# Antibody Fv mutants against a DUF2493 protein

The starting design is an antibody Fv whose heavy chain (HC) and light chain (LC) sit against a DUF2493 domain-containing protein from Eubacteriales. All structures and binding effects here are computed, and only experiments could confirm them.

Target: MRVAIIGSRSITMDAYEDMVRFIPRGASEIVSGGAEGADQLAAEYARRASLPLKVFRPDYTRGGKSAPLQRNIQIVRYSDYVLALWDGRSRGTAHVIHHCIQEYTPIHVLIIRDGKLAETLFGQEDGHLLCPSAE

Starting design: VH: QVQLQQPGAELVKPGASVKLSCKASGYTSTLVAYNWVKQRPGQGLEWIGNVLDLFGLTNYNEKFKNKATLTVDTSSSTAYMQLSSLTSDDSAFYYCVRLGTIRGDYWGQGTLVTVSA VL: EIVMTQAAPSVPVTPGESVSISCRSSKSLLDDIGIKILNWFLQRPGQSPQLLIYRVSKRFSGVPDRFSGSGSETAFTLRTSRVEAEDVGVYYCMQRDYLPNTFGSGTKLELK

The two are predicted to dock like this:
Amino acid sequence: MRVAIIGSRSITMDAYEDMVRFIPRGASEIVSGGAEGADQLAAEYARRASLPLKVFRPDYTRGGKSAPLQRNIQIVRYSDYVLALWDGRSRGTAHVIHHCIQEYTPIHVLIIRDGKLAETLFGQEDGHLLCPSAE
Amino acid sequence: QVQLQQPGAELVKPGASVKLSCKASGYTSTLVAYNWVKQRPGQGLEWIGNVLDLFGLTNYNEKFKNKATLTVDTSSSTAYMQLSSLTSDDSAFYYCVRLGTIRGDYWGQGTLVTVSA
Amino acid sequence: EIVMTQAAPSVPVTPGESVSISCRSSKSLLDDIGIKILNWFLQRPGQSPQLLIYRVSKRFSGVPDRFSGSGSETAFTLRTSRVEAEDVGVYYCMQRDYLPNTFGSGTKLELK
Repeated sequence: MRVAIIGSRSITMDAYEDMVRFIPRGASEIVSGGAEGADQLAAEYARRASLPLKVFRPDYTRGGKSAPLQRNIQIVRYSDYVLALWDGRSRGTAHVIHHCIQEYTPIHVLIIRDGKLAETLFGQEDGHLLCPSAE
Repeated sequence: QVQLQQPGAELVKPGASVKLSCKASGYTSTLVAYNWVKQRPGQGLEWIGNVLDLFGLTNYNEKFKNKATLTVDTSSSTAYMQLSSLTSDDSAFYYCVRLGTIRGDYWGQGTLVTVSA
Repeated sequence: EIVMTQAAPSVPVTPGESVSISCRSSKSLLDDIGIKILNWFLQRPGQSPQLLIYRVSKRFSGVPDRFSGSGSETAFTLRTSRVEAEDVGVYYCMQRDYLPNTFGSGTKLELK
């Protein structure tokens, strides 16, 4: 299972342990945007869990101003599951969430306030399918 | 199961505006998006735009960017589309389509808008 | 804008027949990463459209296994075996990979 870990640039390592509780045990590859914030937590998890890390970076030579959005589309399409760490304000994370819904990609959103998990959001009728359970 | 309630019909005059509602029930998830689709009677389907719940992020078909305004009221689970400066070309069924599950689009029954003098 | 073409406006069928409905996109929907979002909807007379197939080939919940979808890049096909009376209506393909999302013109499945 390819698990994307993405989110707001404002996210710090204080959210790391909260994040890890939502990563399915069946994760075999971590996917990241390579930016600051939530993407750094993705890299740290991949390192500690000894999992491959796939990084999609914006290609400004092709995408210009839209390169970060095009990179986010690549992340969503490559991944089986998305874990988004969101400050509730960043538009980049909102675009990822919206794209996941439109493309039927499972997503779990962790709302982070003051470095801590404040609430969780997920779009599903059956929680087991949207939060890939580890055995 | 998810149910989408839309008014059956709206009769409006040319030049006026109308605000169409789409109320969702039978669903508890907060990660949802609404798409809106136009269908002239006896004709095909045309995508108008979408809106993400919670944040209100929108994308519009350029053809409708100055015609339609999409909003959502999270507290009432209701999506809205306002159509402005109505003409006879706007007479059509308007469907809301709710996405918020991994594997499905849920369609309302549509609102028939009739623009008549 | 991606034009979705359904060349046959109608297909007459006899109950029990197998039938295929074609859809073509004006631009490749396949990229380096994987399959794009190409959906099929059925609109029965007097009803709103309903989802049959999503992501090219995946059946929506409750859709009979006589329906299947296939295709790649620009050419897509919906197949139904053993057509039943309830299968009468207009079939639309739709791509969701590019904005604006676009529908095909529709193919009406009619009993002979």

Numbering is sequential along each chain, and residues without an HC or LC prefix are the target's. HC Leu31 lies against Ile97, Val109, Leu121 and Phe122, while CDR-H2 covers Trp86, Ala94 and His98. HC Leu99 meets Ile101 and Gln102, and the LC hydrogen-bonds to Arg77 and the stretch from Gln102 to Thr105. Each mutant is built on and compared with the reference, the best design so far.

## LC Asp32Pro

This mutant is predicted to bind more tightly and becomes the reference. Neither side chain makes a steady target contact, so contacts do not explain the gain. Proline may stiffen CDR-L1.

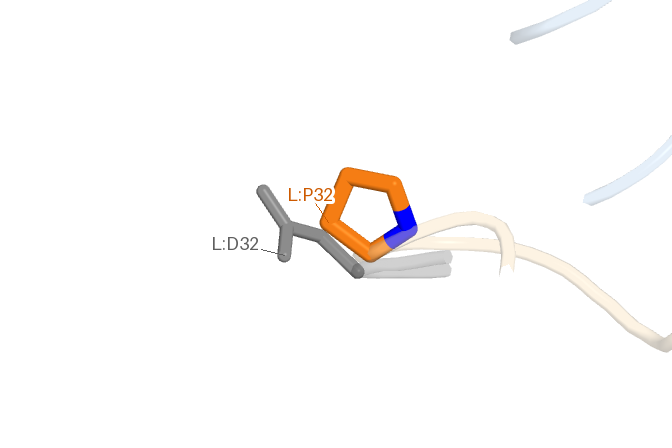
LC Asp32Pro, with the old side chain gray, the new one orange and no target residue (blue in other close-ups) near enough to draw. These views use one predicted model apiece and draw its polar contacts as dashes; a bond that most other predictions lack is treated as absent in the text.

## HC Leu31Ile and LC Asn101Tyr

The modelled interface deteriorates sharply, leaving no reliable binding pose. HC Leu31 in CDR-H1 touches Val109, Leu121 and Phe122 in the reference, whereas LC Asn101 in CDR-L3 has no steady partner. Either mutation could be responsible.

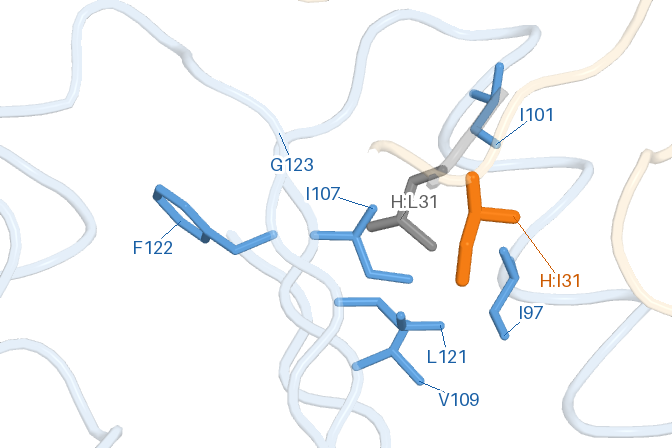
HC Leu31Ile beside Val109, Leu121 and Phe122.

## HC Leu99Phe

The mutant is a far poorer predicted binder and cannot be placed with confidence. HC Leu99 in CDR-H3 fits against Ile101 and Gln102, where a rigid aromatic ring is probably too bulky.

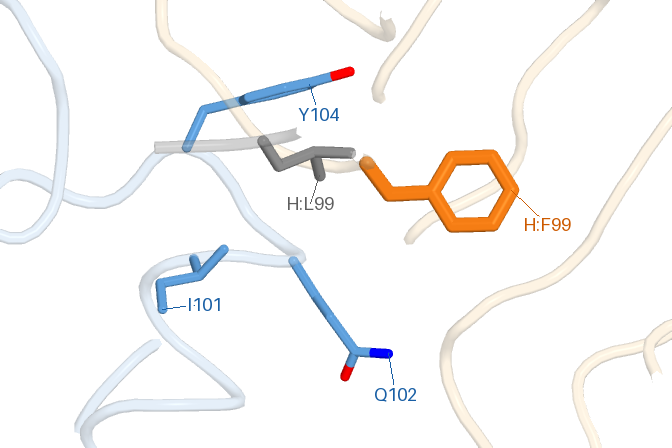
HC Leu99Phe beside Ile101, Gln102 and Tyr104.

## HC Val32Thr and LC Arg55Ile

This pair is predicted to bind much more weakly, with no dependable pose. HC Val32 only grazes Ile101, but LC Arg55 in CDR-L2 hydrogen-bonds to the Glu103 backbone and leans on Tyr104. An isoleucine side chain cannot donate that bond, a plausible but unisolated cause.

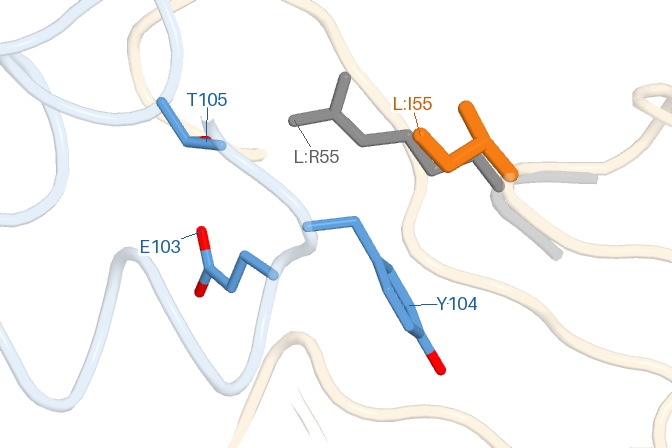
LC Arg55Ile beside Glu103, Tyr104 and Thr105.

## HC Leu31Ile

On its own, this mutation makes a far poorer predicted binder, again without a trustworthy pose. Isoleucine is as large as leucine but branches nearer the backbone, so the patch around Val109, Leu121 and Phe122 seems to select for shape as well as hydrophobicity.

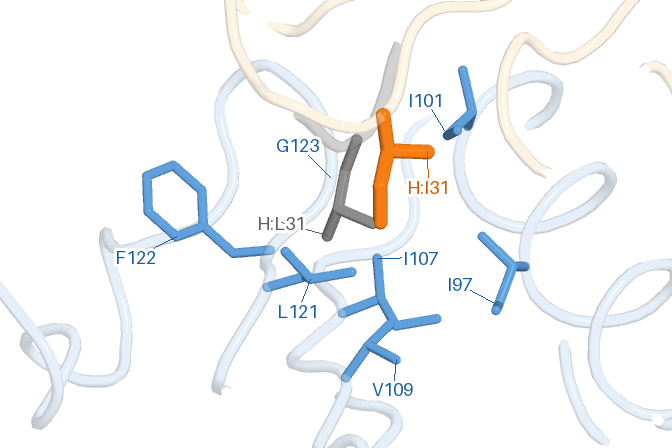
HC Leu31Ile amid Ile97, Val109, Leu121 and Phe122.

## HC Thr101Ile and LC Ile33Asn

The modelled interface deteriorates badly. HC Thr101 in CDR-H3 only brushes the target, while isoleucine presses against Ile107, Phe122 and Gly123 and forms a backbone hydrogen bond with Gln124. LC Asn33 keeps the Gln74 contact but gives up Tyr78, and HC Leu52 loses Ile97.

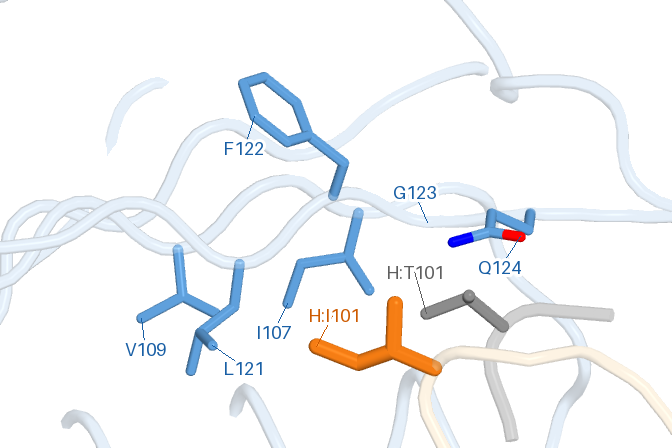
HC Thr101Ile beside Ile107, Phe122, Gly123 and Gln124.

## HC Leu52Thr and HC Gly100Val

This mutant is predicted to bind more weakly. In CDR-H2, HC position 52 trades nonpolar contact with Ala94, Ile97 and His98 for a hydrogen bond to His98. HC Val100 reaches Gly123, Gln124 and Glu125, where glycine merely skimmed Ile101. Lost helix coverage or a less flexible CDR-H3 could outweigh these additions.

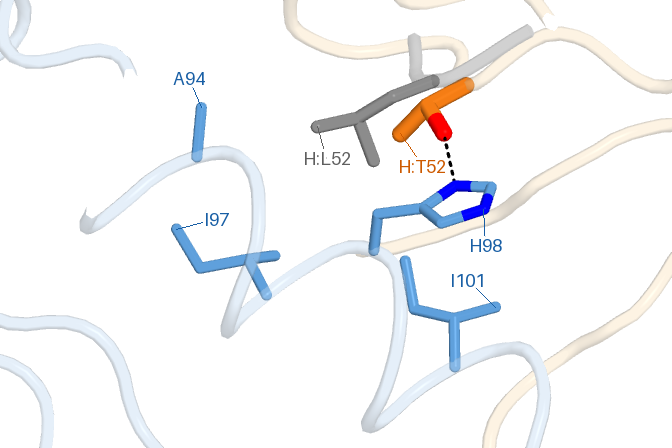
HC Leu52Thr beside Ala94, Ile97 and His98.

## HC Thr101Ile

The single mutant is a much poorer predicted binder. Isoleucine again gains contacts, here with Ile107, Leu121, Phe122 and Gly123, but HC Leu52 loses Ile97 and HC Asn50 loses His98. The larger side chain may shift the HC against the helix, so extra local contact need not mean a better fit.

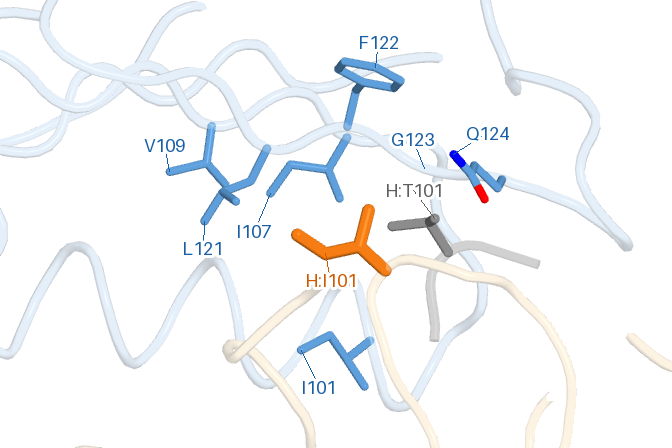
HC Thr101Ile beside Ile107, Leu121, Phe122 and Gly123.

## HC Ile102Asp and LC Ile33Asn

The modelled interface improves, and both mutations enter the reference. HC position 102 goes from resting on Gln124 to grazing Gly123, and LC position 33 from contact with Gln74 and Tyr78 to lightly touching Gln74 and Arg77. Meanwhile HC Leu99 gains Tyr104, and HC Arg103 gains Tyr104 and Thr105. Polar side chains at these edges may let CDR-H3 settle differently, though neither mutation is tested alone.

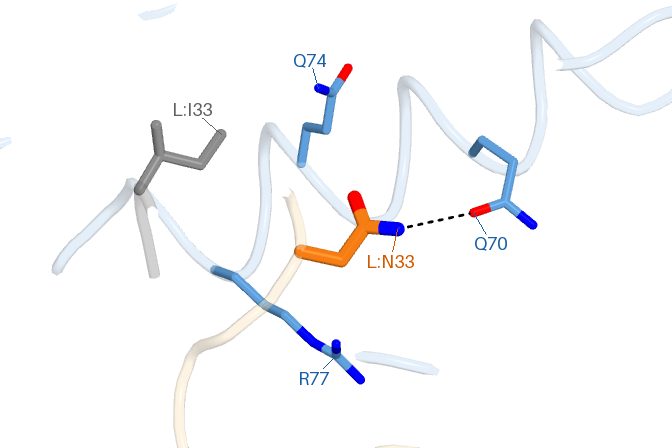
LC Ile33Asn beside Gln70, Gln74 and Arg77.

## HC Leu52Ala and HC Arg103His

Predicted binding is about the same, and the reference stays. HC Ala52 keeps His98 but loses Ala94, while HC Leu54 picks up Ile97 and His98. HC His103 lacks arginine's salt bridge to Glu135 but hydrogen-bonds to the backbone of Tyr104 and Thr105. Gains and losses may cancel.

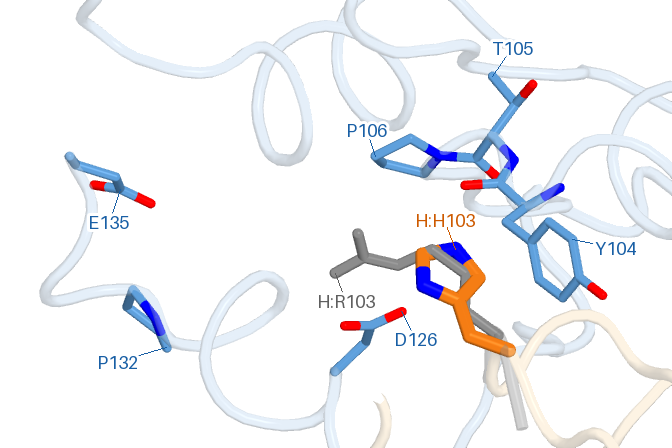
HC Arg103His beside Tyr104, Thr105, Pro106 and Glu135.

## HC Ser29Asn and HC Phe55Leu

This mutant is a better predicted binder and becomes the reference. The backbone hydrogen bond from HC position 29 moves from Phe122 to Gly123. The smaller HC Leu55 retains Trp86 and Arg91 while releasing Arg89 and Ala94. LC Ile37 and LC Asn39 engage Tyr104, although other LC contacts lapse. The Fv may be reseating itself, and the credit cannot be divided.

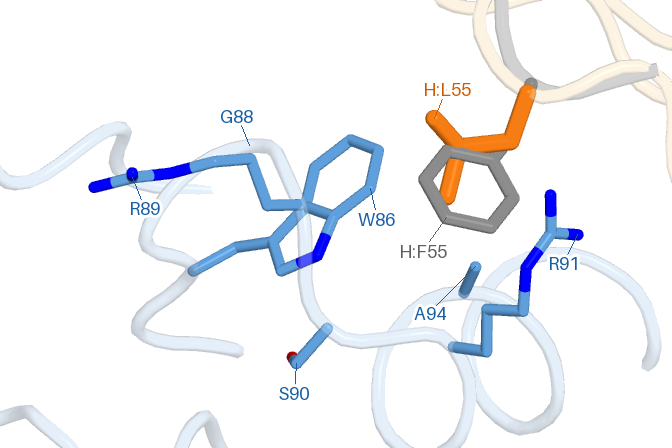
HC Phe55Leu beside Trp86, Arg89, Arg91 and Ala94.

## HC Arg103Phe and LC Asp31Ile

The pair is predicted to bind far more weakly. HC Phe103 adds Thr105 and Gln124 to arginine's contacts with Tyr104 and Pro106, and LC Ile31 meets Arg77 where aspartate had no steady partner. However, HC Leu99 and LC Ile37 both lose Tyr104. That loss, or replacing charges with hydrophobic groups beside polar target residues, may be the cost.

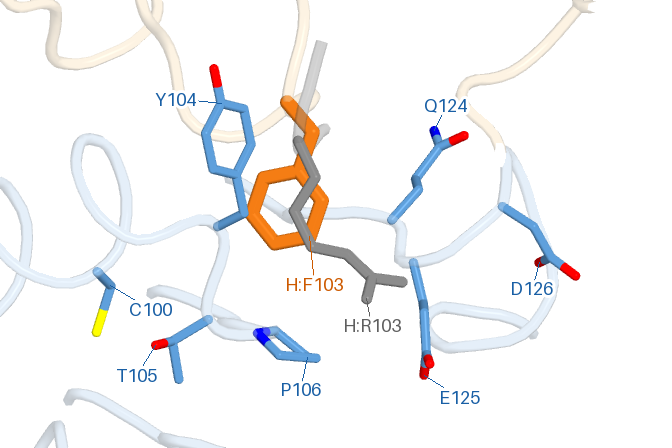
HC Arg103Phe beside Tyr104, Thr105, Pro106 and Gln124.

## HC Leu31Ile and HC Leu99Gly

The modelled interface deteriorates severely, and no convincing pose remains. In the reference, HC Leu31 touches Ile97 and Phe122, and HC Leu99 touches Gln102 and Tyr104. Glycine probably leaves a gap, but HC Leu31Ile was already damaging alone.

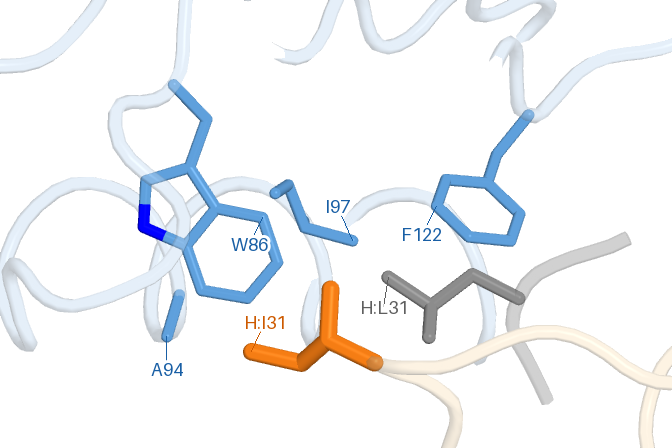
HC Leu31Ile beside Trp86, Ala94, Ile97 and Phe122.

## LC Arg96Thr

The mutant is an essentially equivalent predicted binder and is not carried forward. This CDR-L3 position loses its hydrogen bond to Tyr104, and threonine just skims Arg77 and Glu103. New hydrogen bonds from HC Asn50 to Gln102 and from HC Thr101 to the Leu121 backbone may compensate.

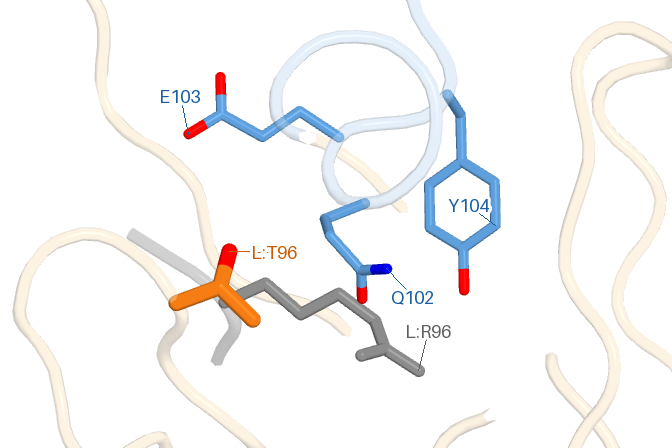
LC Arg96Thr beside Gln102, Glu103 and Tyr104.

## HC Leu99Ile and LC Asn101Tyr

Predicted binding is much weaker. HC Ile99 keeps Gln102 but loses Tyr104, and LC Tyr101 rests on Gln102, which asparagine scarcely reached. The hydrogen bond from HC Asn35 to Gln102 disappears. Either new side chain could be disturbing the fit around that glutamine.

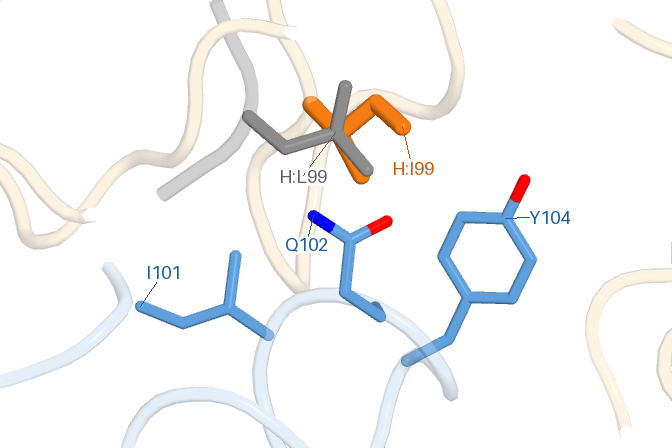
HC Leu99Ile beside Ile101, Gln102 and Tyr104.

## Final design

The best design combines HC Ser29Asn, HC Phe55Leu, HC Ile102Asp, LC Asp32Pro and LC Ile33Asn. It is a far better predicted binder than the start, with a confidently modelled interface.

Final design: VH: QVQLQQPGAELVKPGASVKLSCKASGYTNTLVAYNWVKQRPGQGLEWIGNVLDLLGLTNYNEKFKNKATLTVDTSSSTAYMQLSSLTSDDSAFYYCVRLGTDRGDYWGQGTLVTVSA VL: EIVMTQAAPSVPVTPGESVSISCRSSKSLLDPNGIKILNWFLQRPGQSPQLLIYRVSKRFSGVPDRFSGSGSETAFTLRTSRVEAEDVGVYYCMQRDYLPNTFGSGTKLELK

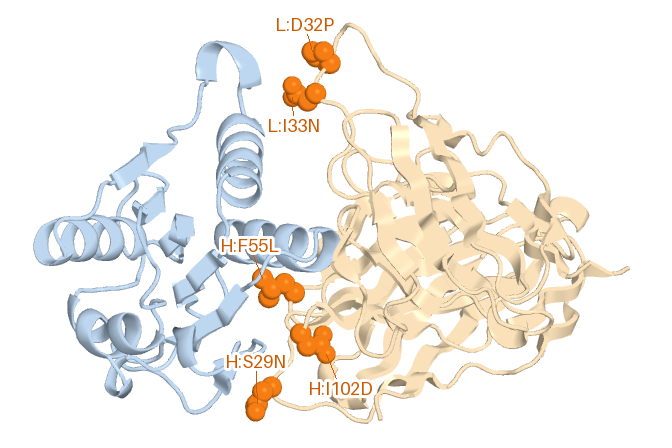
The final complex, with the target pale blue, the binder pale orange and mutated side chains as orange spheres.

## What this target wants

The predictions favor leucine at HC 31, against Ile97 and Phe122, and at HC 99, against Gln102 and Tyr104. Further leucines in CDR-H2 cover Trp86, Arg91, Ala94 and His98, with HC 52 apparently less strict.

Polar partners complete the modelled interface. HC Asn35 hydrogen-bonds to Gln102 and LC Arg55 to the Glu103 backbone. Tyr104 hydrogen-bonds with HC Asp105, LC Asn39 and LC Arg96, though the last appears replaceable. At the edges, the predictions favor proline at LC 32 and, as a pair, polar residues at HC 102 and LC 33.

They argue against isoleucine at HC 31 or HC 101 and phenylalanine at HC 99, and less certainly against hydrophobic replacements for LC Arg55, LC Asp31 and HC Arg103. On this surface, predicted binding seems to depend more on a precise fit than on added hydrophobic bulk.